Biochemist: The target is a glycosyltransferase 2-like domain-containing protein from Candidatus Altarchaeales: MDKKISIIIPAYNEEKYIETTLSKLKEIKNREYENLEILVVENGSTDMTYEISKRYADADKNFKAFHLGKASAAIATNFGAKQATGEILMDTYTF

The starting antibody Fv, numbered sequentially along each chain, is: VH: EVQLQQSGPDLVKPGASVKISCKTSGYNFIFTTIHWVKQSHGKSLEWIGGILPVLDRISYNQKFKDKATMTVDKSSSTGYMELRSLTSEDSAVYYCTRSGLGKYGSLSFHYWGQGTLVTVSS VL: DIQMTQTTSSLSASLGDRVTITCSASQGIYGYLNWYQQKPDGTVKLLIYYASKLQSGVPSRFSGSGSGTDYSLTISNLEPEDIATYYCQQTASLPFTFGGGTKLEIK

Backbone model:
Amino acid sequence: MDKKISIIIPAYNEEKYIETTLSKLKEIKNREYENLEILVVENGSTDMTYEISKRYADADKNFKAFHLGKASAAIATNFGAKQATGEILMDTYTF
Amino acid sequence: EVQLQQSGPDLVKPGASVKISCKTSGYNFIFTTIHWVKQSHGKSLEWIGGILPVLDRISYNQKFKDKATMTVDKSSSTGYMELRSLTSEDSAVYYCTRSGLGKYGSLSFHYWGQGTLVTVSS
Amino acid sequence: DIQMTQTTSSLSASLGDRVTITCSASQGIYGYLNWYQQKPDGTVKLLIYYASKLQSGVPSRFSGSGSGTDYSLTISNLEPEDIATYYCQQTASLPFTFGGGTKLEIK
């Protein structure tokens, strides 16, 4: 049985890129690694970052979206780690 | 057990290209970053770039952007780095390495290949 | 780019010694500092990540400390197998950068 992987995505003003990331992860979950949890932790965006992320969470229970007030990337990552249910936590990188 | 196996050493002529492979076993290939590191003789380590297979995200050290091209083959769990327009300055040992998992592990180079010696002849 | 400096390029010590290798960054790196060991045969392995976290399988005589710009690696009971070059690395900012290395020799 594949171990559950939780992917934590701290997000700030990423409206131009976040949907590409989430759609790719949805494809991976559907085709390659089913036991996947995706947690987007939005931390004070002024654009559509949270709304896009919430759309994915509303449509697929493997996706979760959280909206923090103004916070650092570190605070958002720690929040996501506390919410995660997977045996393996994967933090996104700054690339 | 995680193992990274690199292709063997290459002796190449100036102006040619070389493509180094890095096969990963014992690890989930797509969720961790593959990094490439250069070590010239008697010198420190230089980060060339990294590629995250699950997202097809690539970042190059600007110093190497016109020298190196990184790719992956997800079906064979193999990463590649091609070095082009070789000169004597490209003679070095090249390492592939894989990041760990988790908040702190994803930003560290947990697993290292054995290194590939590239020698550019005169 | 963040410059990583290991001011001691070579260090000699006796078996059983406590050895400290230092590393400084040109700006704060928030603990995103790793230590690697490179054996004479070229083999590289991670010792310490995030300034002070010990990698699995690494002997407990290795420890890391530091914050801000100043970091250190300590070997508390030097053994013959610790002959190697030690590199620090920051991963706080791209491009990731390494220190120049500290070669450890046993008298």
């Amino acid at each position: 049985m594949d171990k559950k992987i939780s992917i934590i995505i701290p997000a700030y003003n990423e409206e131009k890129y976040i949907e590409t990331t989430l759609s790719k992860l949805k494809e991976i979950k559907n085709r390659e690694y089913e036991n996947l949890e995706i947690l987007v932790v939005e931390n004070g965006s002024t654009d559509m970052t949270y709304e896009i992320s919430k759309r994915y969470a509303d449509a697929d229970k493997n996706f979760k979206a959280f909206h923090l007030g103004k916070a650092s990337a570190a605070i958002a990552t720690n929040f996501g780690a506390k919410q995660a249910t997977g045996e393996i936590l994967m933090d996104t990188y700054t690339f | 057990e995680v193992q990274l196996q690199q292709s063997g050493p290459d002796l190449v002529k100036p102006g040619a290209s070389v493509k180094i492979s890095c096969k990963t076993s014992g690890y989930n290939f797509i969720f961790t970053t593959i990094h490439w590191v250069k070590q010239s003789h008697g010198k420190s380590l230089e980060w060339i770039g990294g590629i995250l297979p699950v997202l097809d995200r690539i970042s190059y050290n600007q110093k190497f952007k016109d020298k190196a091209t990184m790719t992956v083959d997800k079906s064979s769990s193999t990463g590649y780095m091609e070095l082009r327009s070789l000169t004597s300055e490209d003679s070095a040992v090249y390492y592939c390495t894989r990041s760990g998992l988790g908040k702190y592990g994803s930003l560290s180079f947990h697993y290292w290949g054995q290194g590939t010696l590239v020698t550019v002849s005169s | 780019d963040i410059q990583m400096t290991q001011t001691t390029s070579s260090l000699s010590a006796s078996l059983g010694d406590r050895v400290t290798i230092t590393c400084s960054a040109s700006q704060g790196i928030y603990g995103y500092l790793n230590w690697y060991q490179q054996k004479p045969d070229g083999t590289v392995k991670l010792l310490i990540y995030y300034a002070s976290k010990l990698q699995s399988g690494v002997p407990s005589r290795f420890s890391g400390s530091g914050s801000g710009t100043d970091y250190s690696l300590t070997i508390s009971n030097l053994e013959p197998e610790d002959i190697a070059t030690y590199y620090c690395q920051q991963t706080a900012s791209l491009p990731f950068t390494f220190g120049g290395g500290t070669k450890l020799e046993i008298k």

Structural biologist: All the complexes are modelled, so structures and binding outcomes alike are predictions, not measurements.

Biochemist: The first round changes heavy-chain glycine 105 to leucine and leucine 107 to arginine. Neither original residue steadily contacts the target. Is binding better afterward?

Structural biologist: Far better, the predictions say, and this becomes the template. Arg107 forms a salt bridge with target Asp91, hydrogen-bonds to Thr77 and lies against Tyr93. Leu105 finds no steady partner, so charge pairing is the likelier explanation, though neither replacement is isolated.

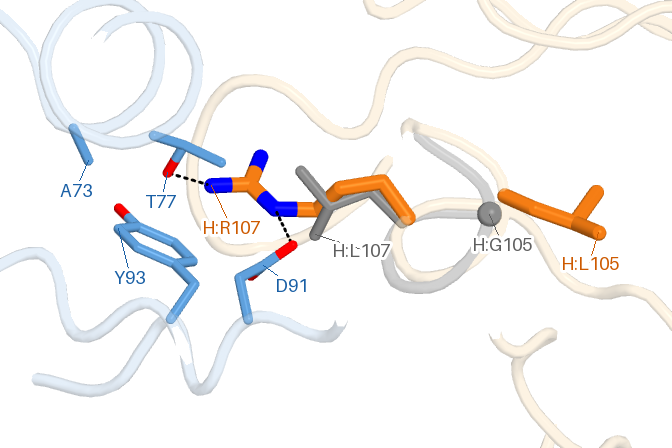
Heavy-chain glycine 105 to leucine and leucine 107 to arginine, with the old residues (gray) overlaid on the new pose, new side chains in orange, and target Thr77, Asp91 and Tyr93 in blue. The close-ups each come from a single predicted structure, whose polar contacts are dashed; a bond that most other predictions lack is treated as absent in the text.

Biochemist: Heavy-chain Lys103 rests against target Leu89. Would lysine 103 to glutamate hurt the grip?

Structural biologist: No, it should improve it, and the template takes it. Glu103 keeps that contact and adds a backbone-to-backbone hydrogen bond with Leu89, perhaps by settling the loop differently.

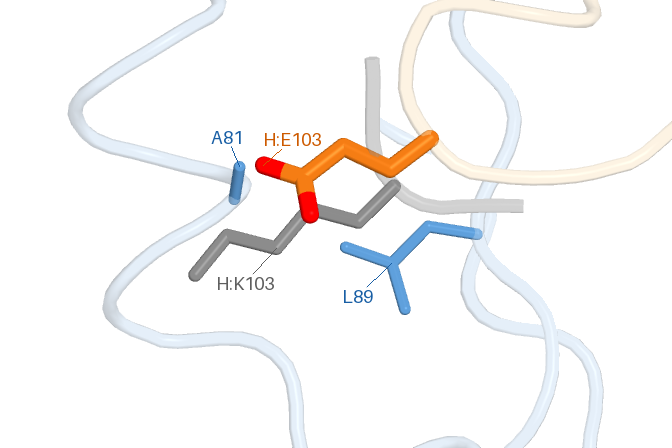
Heavy-chain lysine 103 to glutamate, near target Ala81 and Leu89.

Biochemist: Light-chain Tyr32 touches target Ala74 and hydrogen-bonds to Asn78. Would tyrosine 32 to tryptophan mature affinity?

Structural biologist: No, predicted affinity erodes, so tyrosine stays. Tryptophan trades both contacts for target Thr77; its larger ring may fit this helix poorly.

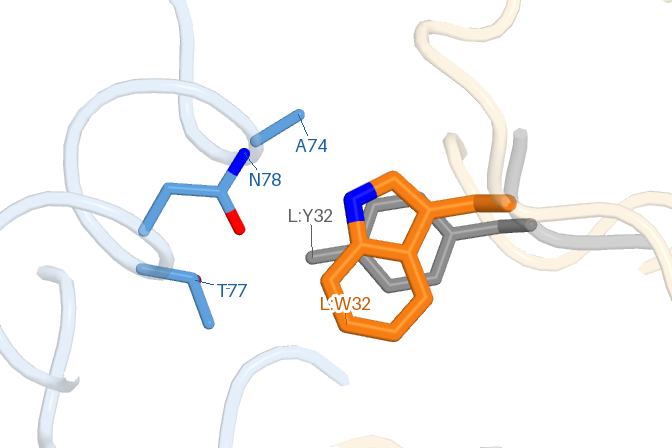
Light-chain tyrosine 32 to tryptophan, near target Ala74, Thr77 and Asn78.

Biochemist: Now light-chain tyrosine 32 to phenylalanine, with heavy-chain isoleucine 51 to tryptophan and tyrosine 104 to proline. Ile51 has no steady contact, and Tyr104 grazes target Asn78. Better or not?

Structural biologist: Better, as modelled, and all three enter the template. Phe32 lies against target Ala74, Thr77 and Asn78, suggesting a single ring suffices without the hydroxyl. Trp51 skims target Phe95, and Pro104 has no steady partner. Heavy-chain Leu105 gains packing, while a salt bridge and two hydrogen bonds disappear elsewhere. The credit can't be apportioned.

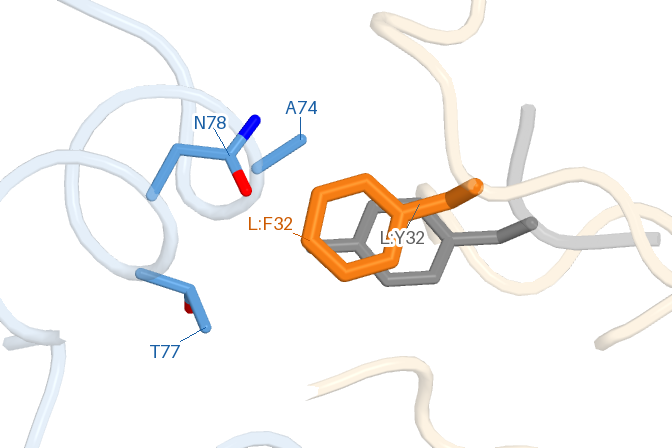
Light-chain tyrosine 32 to phenylalanine, near target Ala74, Thr77 and Asn78.

Biochemist: Would heavy-chain tryptophan 51 to isoleucine, with serine 99 to alanine, hurt the grip? Trp51 skims target Phe95; Ser99 has no steady contact.

Structural biologist: Yes, binding should weaken, so the template stands. Contacts at both positions look unchanged, but heavy-chain Leu105 leaves target Leu89 and Met90, suggesting an indirect effect.

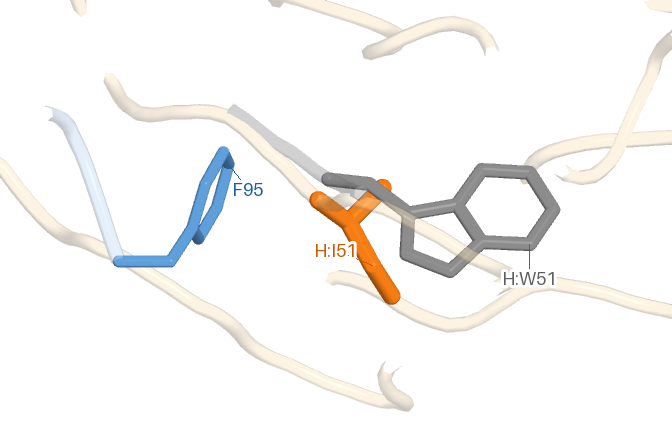
Heavy-chain tryptophan 51 to isoleucine, near target Phe95.

Biochemist: Would heavy-chain valine 54 to isoleucine plus light-chain glutamine 55 to alanine mature affinity? Val54 touches target Ile28; Gln55 lacks a steady partner.

Structural biologist: No, predicted affinity stays flat, and neither is kept. Ile54 also reaches target Leu25, but losses elsewhere may offset that.

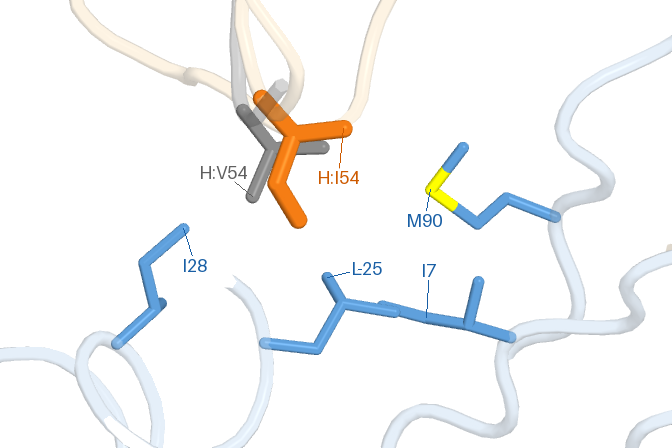
Heavy-chain valine 54 to isoleucine, near target Leu25 and Ile28.

Biochemist: Is binding better after light-chain glutamine 55 to alanine alone?

Structural biologist: About unchanged in the prediction, so it is dropped. Neither side chain engages the target.

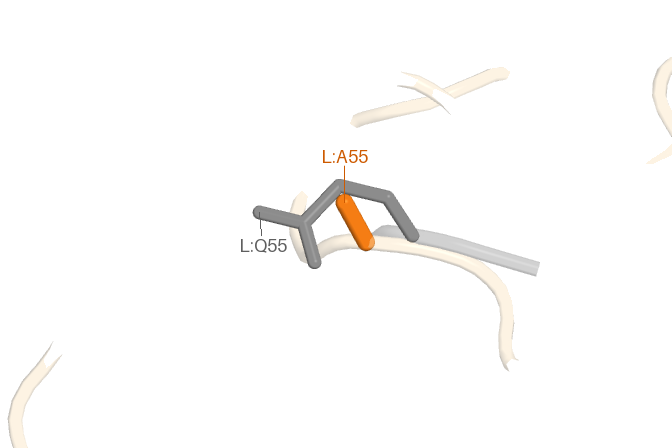
Light-chain glutamine 55 to alanine, with no target residue close enough to draw.

Biochemist: Take heavy-chain tryptophan 51 to isoleucine, valine 54 to isoleucine and glycine 102 to serine. Gly102 brushes target Ile88 and Leu89. Would that hurt?

Structural biologist: Yes, modelled binding weakens, and none is kept. Ser102 brushes the same pair, Ile54 adds target Leu25, and Ile51 loses Phe95. Both variants removing Trp51 fare worse, so it may support the binding site's shape.

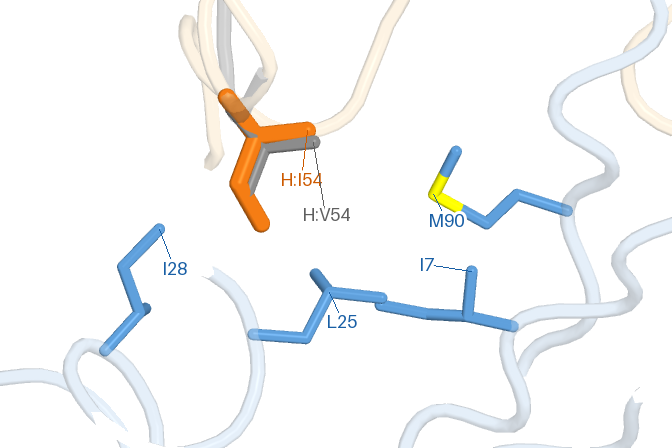
Heavy-chain valine 54 to isoleucine, near target Ile7, Leu25, Ile28 and Met90.

Biochemist: Would heavy-chain glycine 102 to serine alone mature affinity?

Structural biologist: No, computed affinity stays flat, and glycine remains. Serine only grazes target Leu89, apparently tolerated without adding anything.

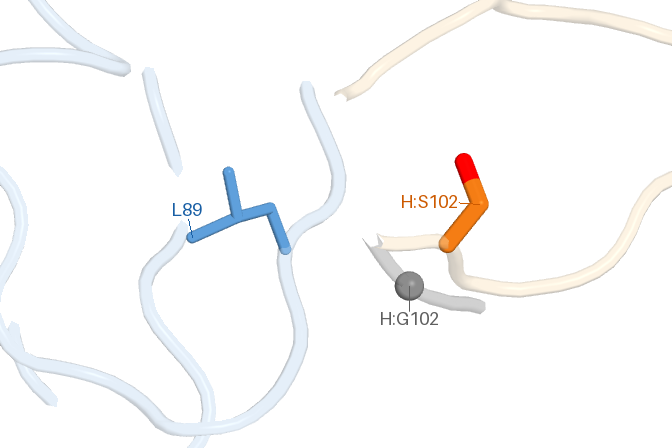
Heavy-chain glycine 102 to serine, near target Leu89.

Biochemist: Heavy-chain Ile30 just reaches target Glu32. Is binding better after isoleucine 30 to lysine?

Structural biologist: Not better; the prediction is about level, so the template stands. Lysine forms a salt bridge with Glu32, but heavy-chain Val54 loses target Ile28, possibly cancelling the benefit.

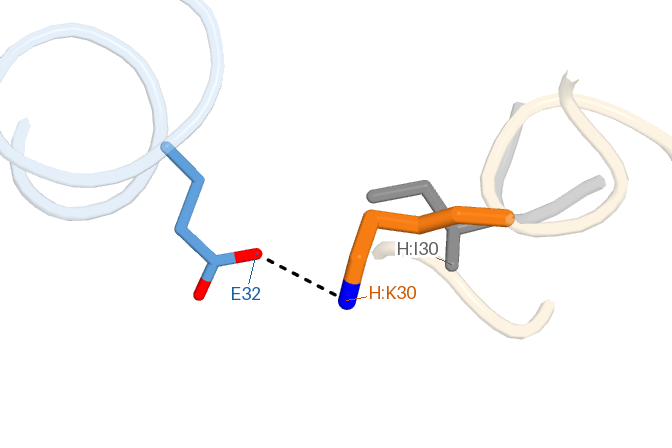
Heavy-chain isoleucine 30 to lysine, near target Glu32.

Biochemist: Would heavy-chain serine 99 to alanine alone, at that noncontacting position, hurt the grip?

Structural biologist: No, binding should hold steady; serine stays. Alanine makes no steady contact either. That points to losing Trp51 as the likely problem in their earlier pairing.

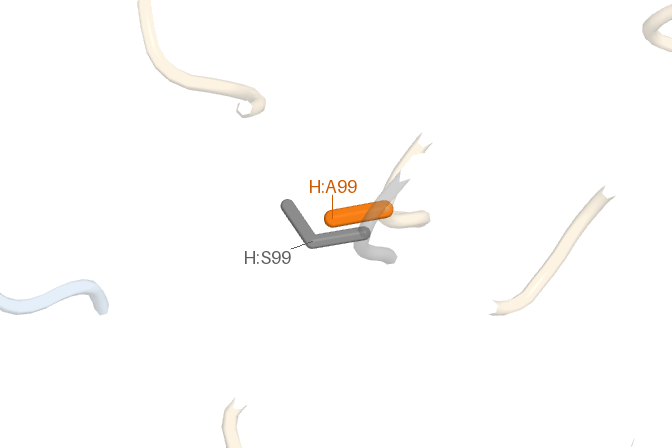
Heavy-chain serine 99 to alanine, with no target residue close enough to draw.

Biochemist: Consider heavy-chain phenylalanine 31 to glycine and serine 59 to valine, with light-chain leucine 94 to tryptophan. Phe31 nestles among target Ile5, Ile7, Ile28, Tyr33, Leu36 and Met90. Ser59 touches target Phe95, while Leu94 touches Tyr93 and Thr94. Does affinity mature?

Structural biologist: No, predicted affinity erodes sharply, and all are discarded. Gly31 merely brushes target Met90 and Thr94, Val59 loses contact, and Trp94 touches Tyr93 without leucine's backbone hydrogen bond. Emptying the hydrophobic pocket is a plausible cause, though not isolated.

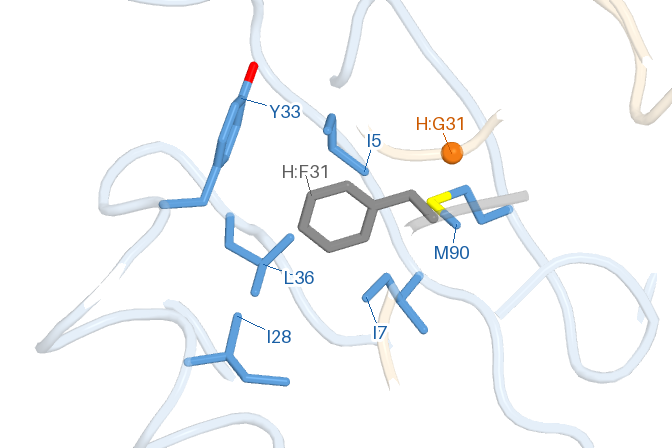
Heavy-chain phenylalanine 31 to glycine, among target Ile5, Ile7, Ile28, Tyr33, Leu36 and Met90.

Biochemist: Heavy-chain Arg107 holds target Thr77, Asp91 and Tyr93. Is binding better after arginine 107 to aspartate, with light-chain leucine 94 to phenylalanine?

Structural biologist: No, it's predicted to be worse, so neither stays. Asp107 hydrogen-bonds to target Thr94 instead, and Phe94 trades target Tyr93 for Phe95. A negative side chain probably suits the acidic Asp91 poorly.

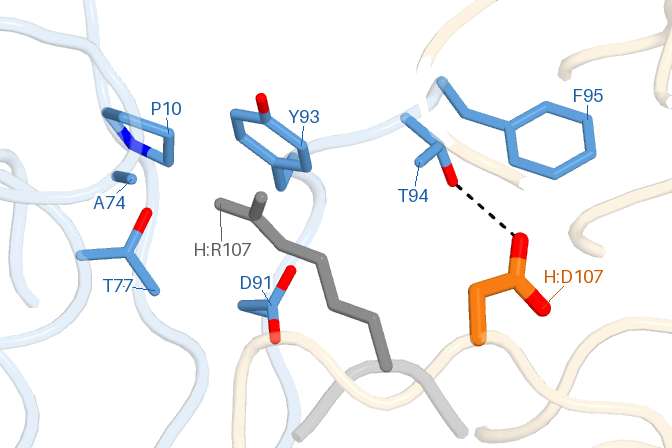
Heavy-chain arginine 107 to aspartate, near target Thr77, Asp91, Tyr93 and Thr94.

Biochemist: Would heavy-chain asparagine 28 to isoleucine and arginine 107 to asparagine, with light-chain serine 93 to methionine, hurt the grip? Asn28 has no steady partner; Ser93 grazes target Tyr93.

Structural biologist: Yes, binding should weaken greatly; the template stands. Asn107 only skims target Tyr93 and Thr94, and the other two make no steady contact. Losing the salt bridge probably contributes, alongside two lost light-chain backbone hydrogen bonds.

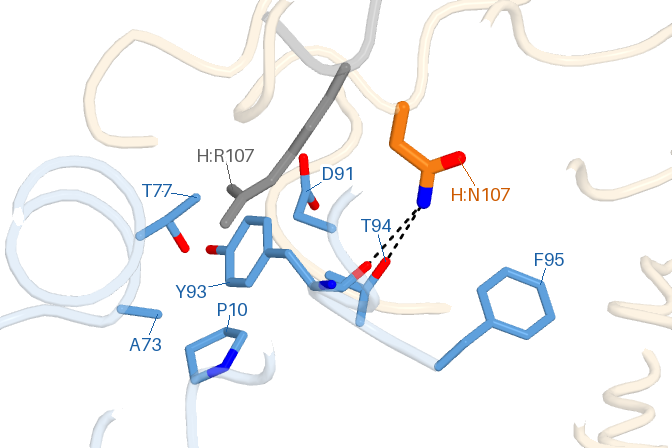
Heavy-chain arginine 107 to asparagine, near target Asp91, Tyr93 and Thr94.

Biochemist: Light-chain Tyr50 hydrogen-bonds to target Asn78. Would tyrosine 50 to threonine, with heavy-chain asparagine 28 to phenylalanine and arginine 107 to isoleucine, mature affinity?

Structural biologist: No, computed affinity erodes, and none is kept. The pose shifts: Thr50 loses contact, Phe28 meets target Tyr33, and Ile107 meets Thr94 and Phe95. This packing apparently can't replace the lost polar bonds.

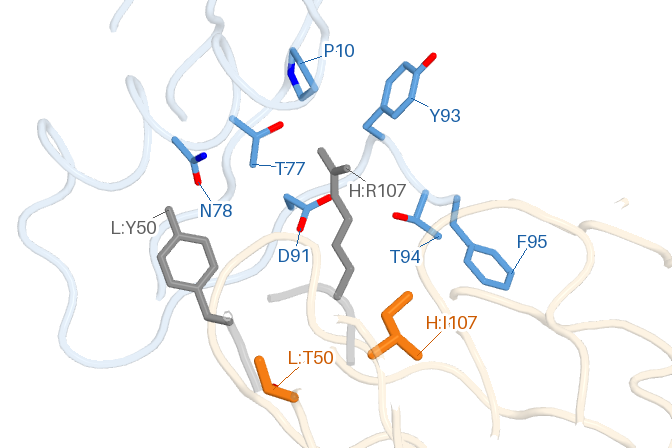
Heavy-chain arginine 107 to isoleucine and light-chain tyrosine 50 to threonine, near target Asn78, Asp91, Thr94 and Phe95.

Biochemist: Heavy-chain Leu55 lies against target Thr21, Lys24, Leu25 and Thr92. Is binding better after leucine 55 to serine with heavy-chain arginine 107 to threonine?

Structural biologist: No, it's predicted to be far worse, and both are dropped. No reliable pose emerges, so new contacts can't be read. Removing two anchors together may be responsible.

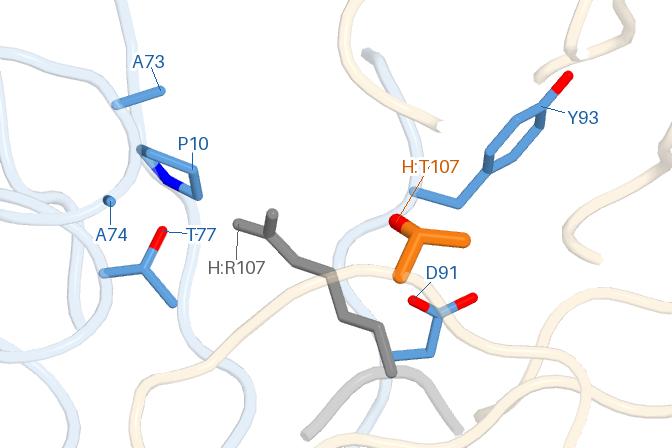
Heavy-chain arginine 107 to threonine, with target Thr77, Asp91 and Tyr93.

Biochemist: Heavy-chain Gly50 grazes target Phe95. Would glycine 50 to tryptophan hurt the grip?

Structural biologist: Yes, it should weaken binding, so glycine stays. Tryptophan reaches target Tyr93, but heavy-chain Leu105 loses Thr77, Met90 and Asp91, suggesting the bulk displaces that loop.

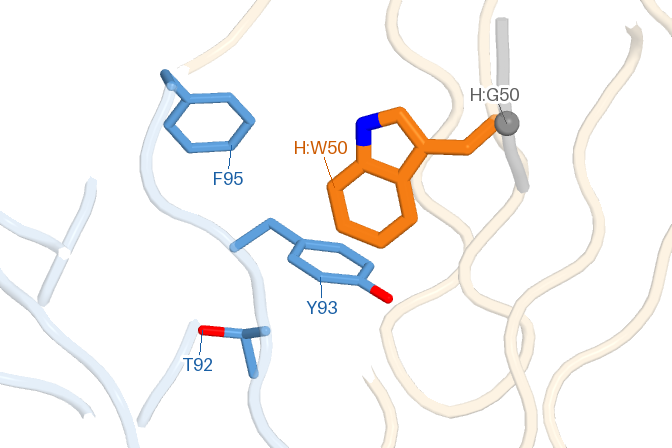
Heavy-chain glycine 50 to tryptophan, near target Thr92, Tyr93 and Phe95.

Biochemist: Which design is best overall?

Structural biologist: The fourth round's, carrying heavy-chain Trp51, Glu103, Pro104, Leu105 and Arg107, plus light-chain Phe32. It is predicted to bind far better than the start, with moderate confidence in the interface: VH: EVQLQQSGPDLVKPGASVKISCKTSGYNFIFTTIHWVKQSHGKSLEWIGGWLPVLDRISYNQKFKDKATMTVDKSSSTGYMELRSLTSEDSAVYYCTRSGLGEPLSRSFHYWGQGTLVTVSS VL: DIQMTQTTSSLSASLGDRVTITCSASQGIYGFLNWYQQKPDGTVKLLIYYASKLQSGVPSRFSGSGSGTDYSLTISNLEPEDIATYYCQQTASLPFTFGGGTKLEIK

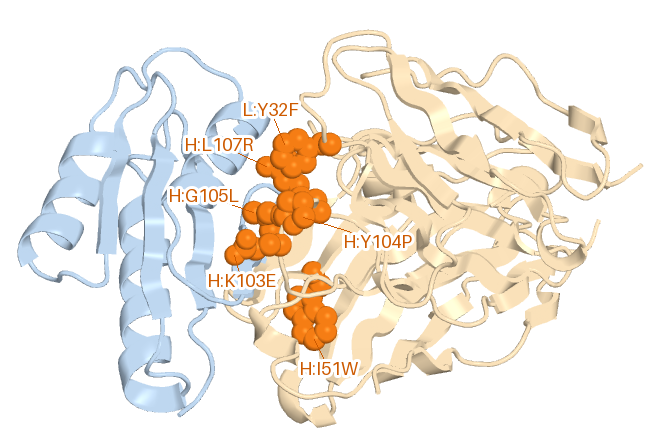
The final complex, with the target pale blue, the binder pale orange and changed side chains as orange spheres.

Biochemist: What does this target want from a binder?

Structural biologist: The predictions favor hydrophobic packing plus a well-placed positive charge. On the heavy chain, that means arginine at 107 facing target Asp91, an aromatic at 31 filling the hydrophobic pocket, and leucines at 55 and 105 against target Leu25 and Leu89 respectively. That evidence comes from combined replacements, though every variant losing Arg107 fares worse. Glutamate beats lysine at 103, and Trp51 seems worth keeping despite little contact.

On the light chain, they favor phenylalanine at 32 against the target helix, with Tyr50 and Leu94 holding target Asn78 and Tyr93. They disfavor tryptophan at light-chain 32 or heavy-chain 50, and shrinking the anchors. An extra contact, even a salt bridge to target Glu32, need not improve predicted binding.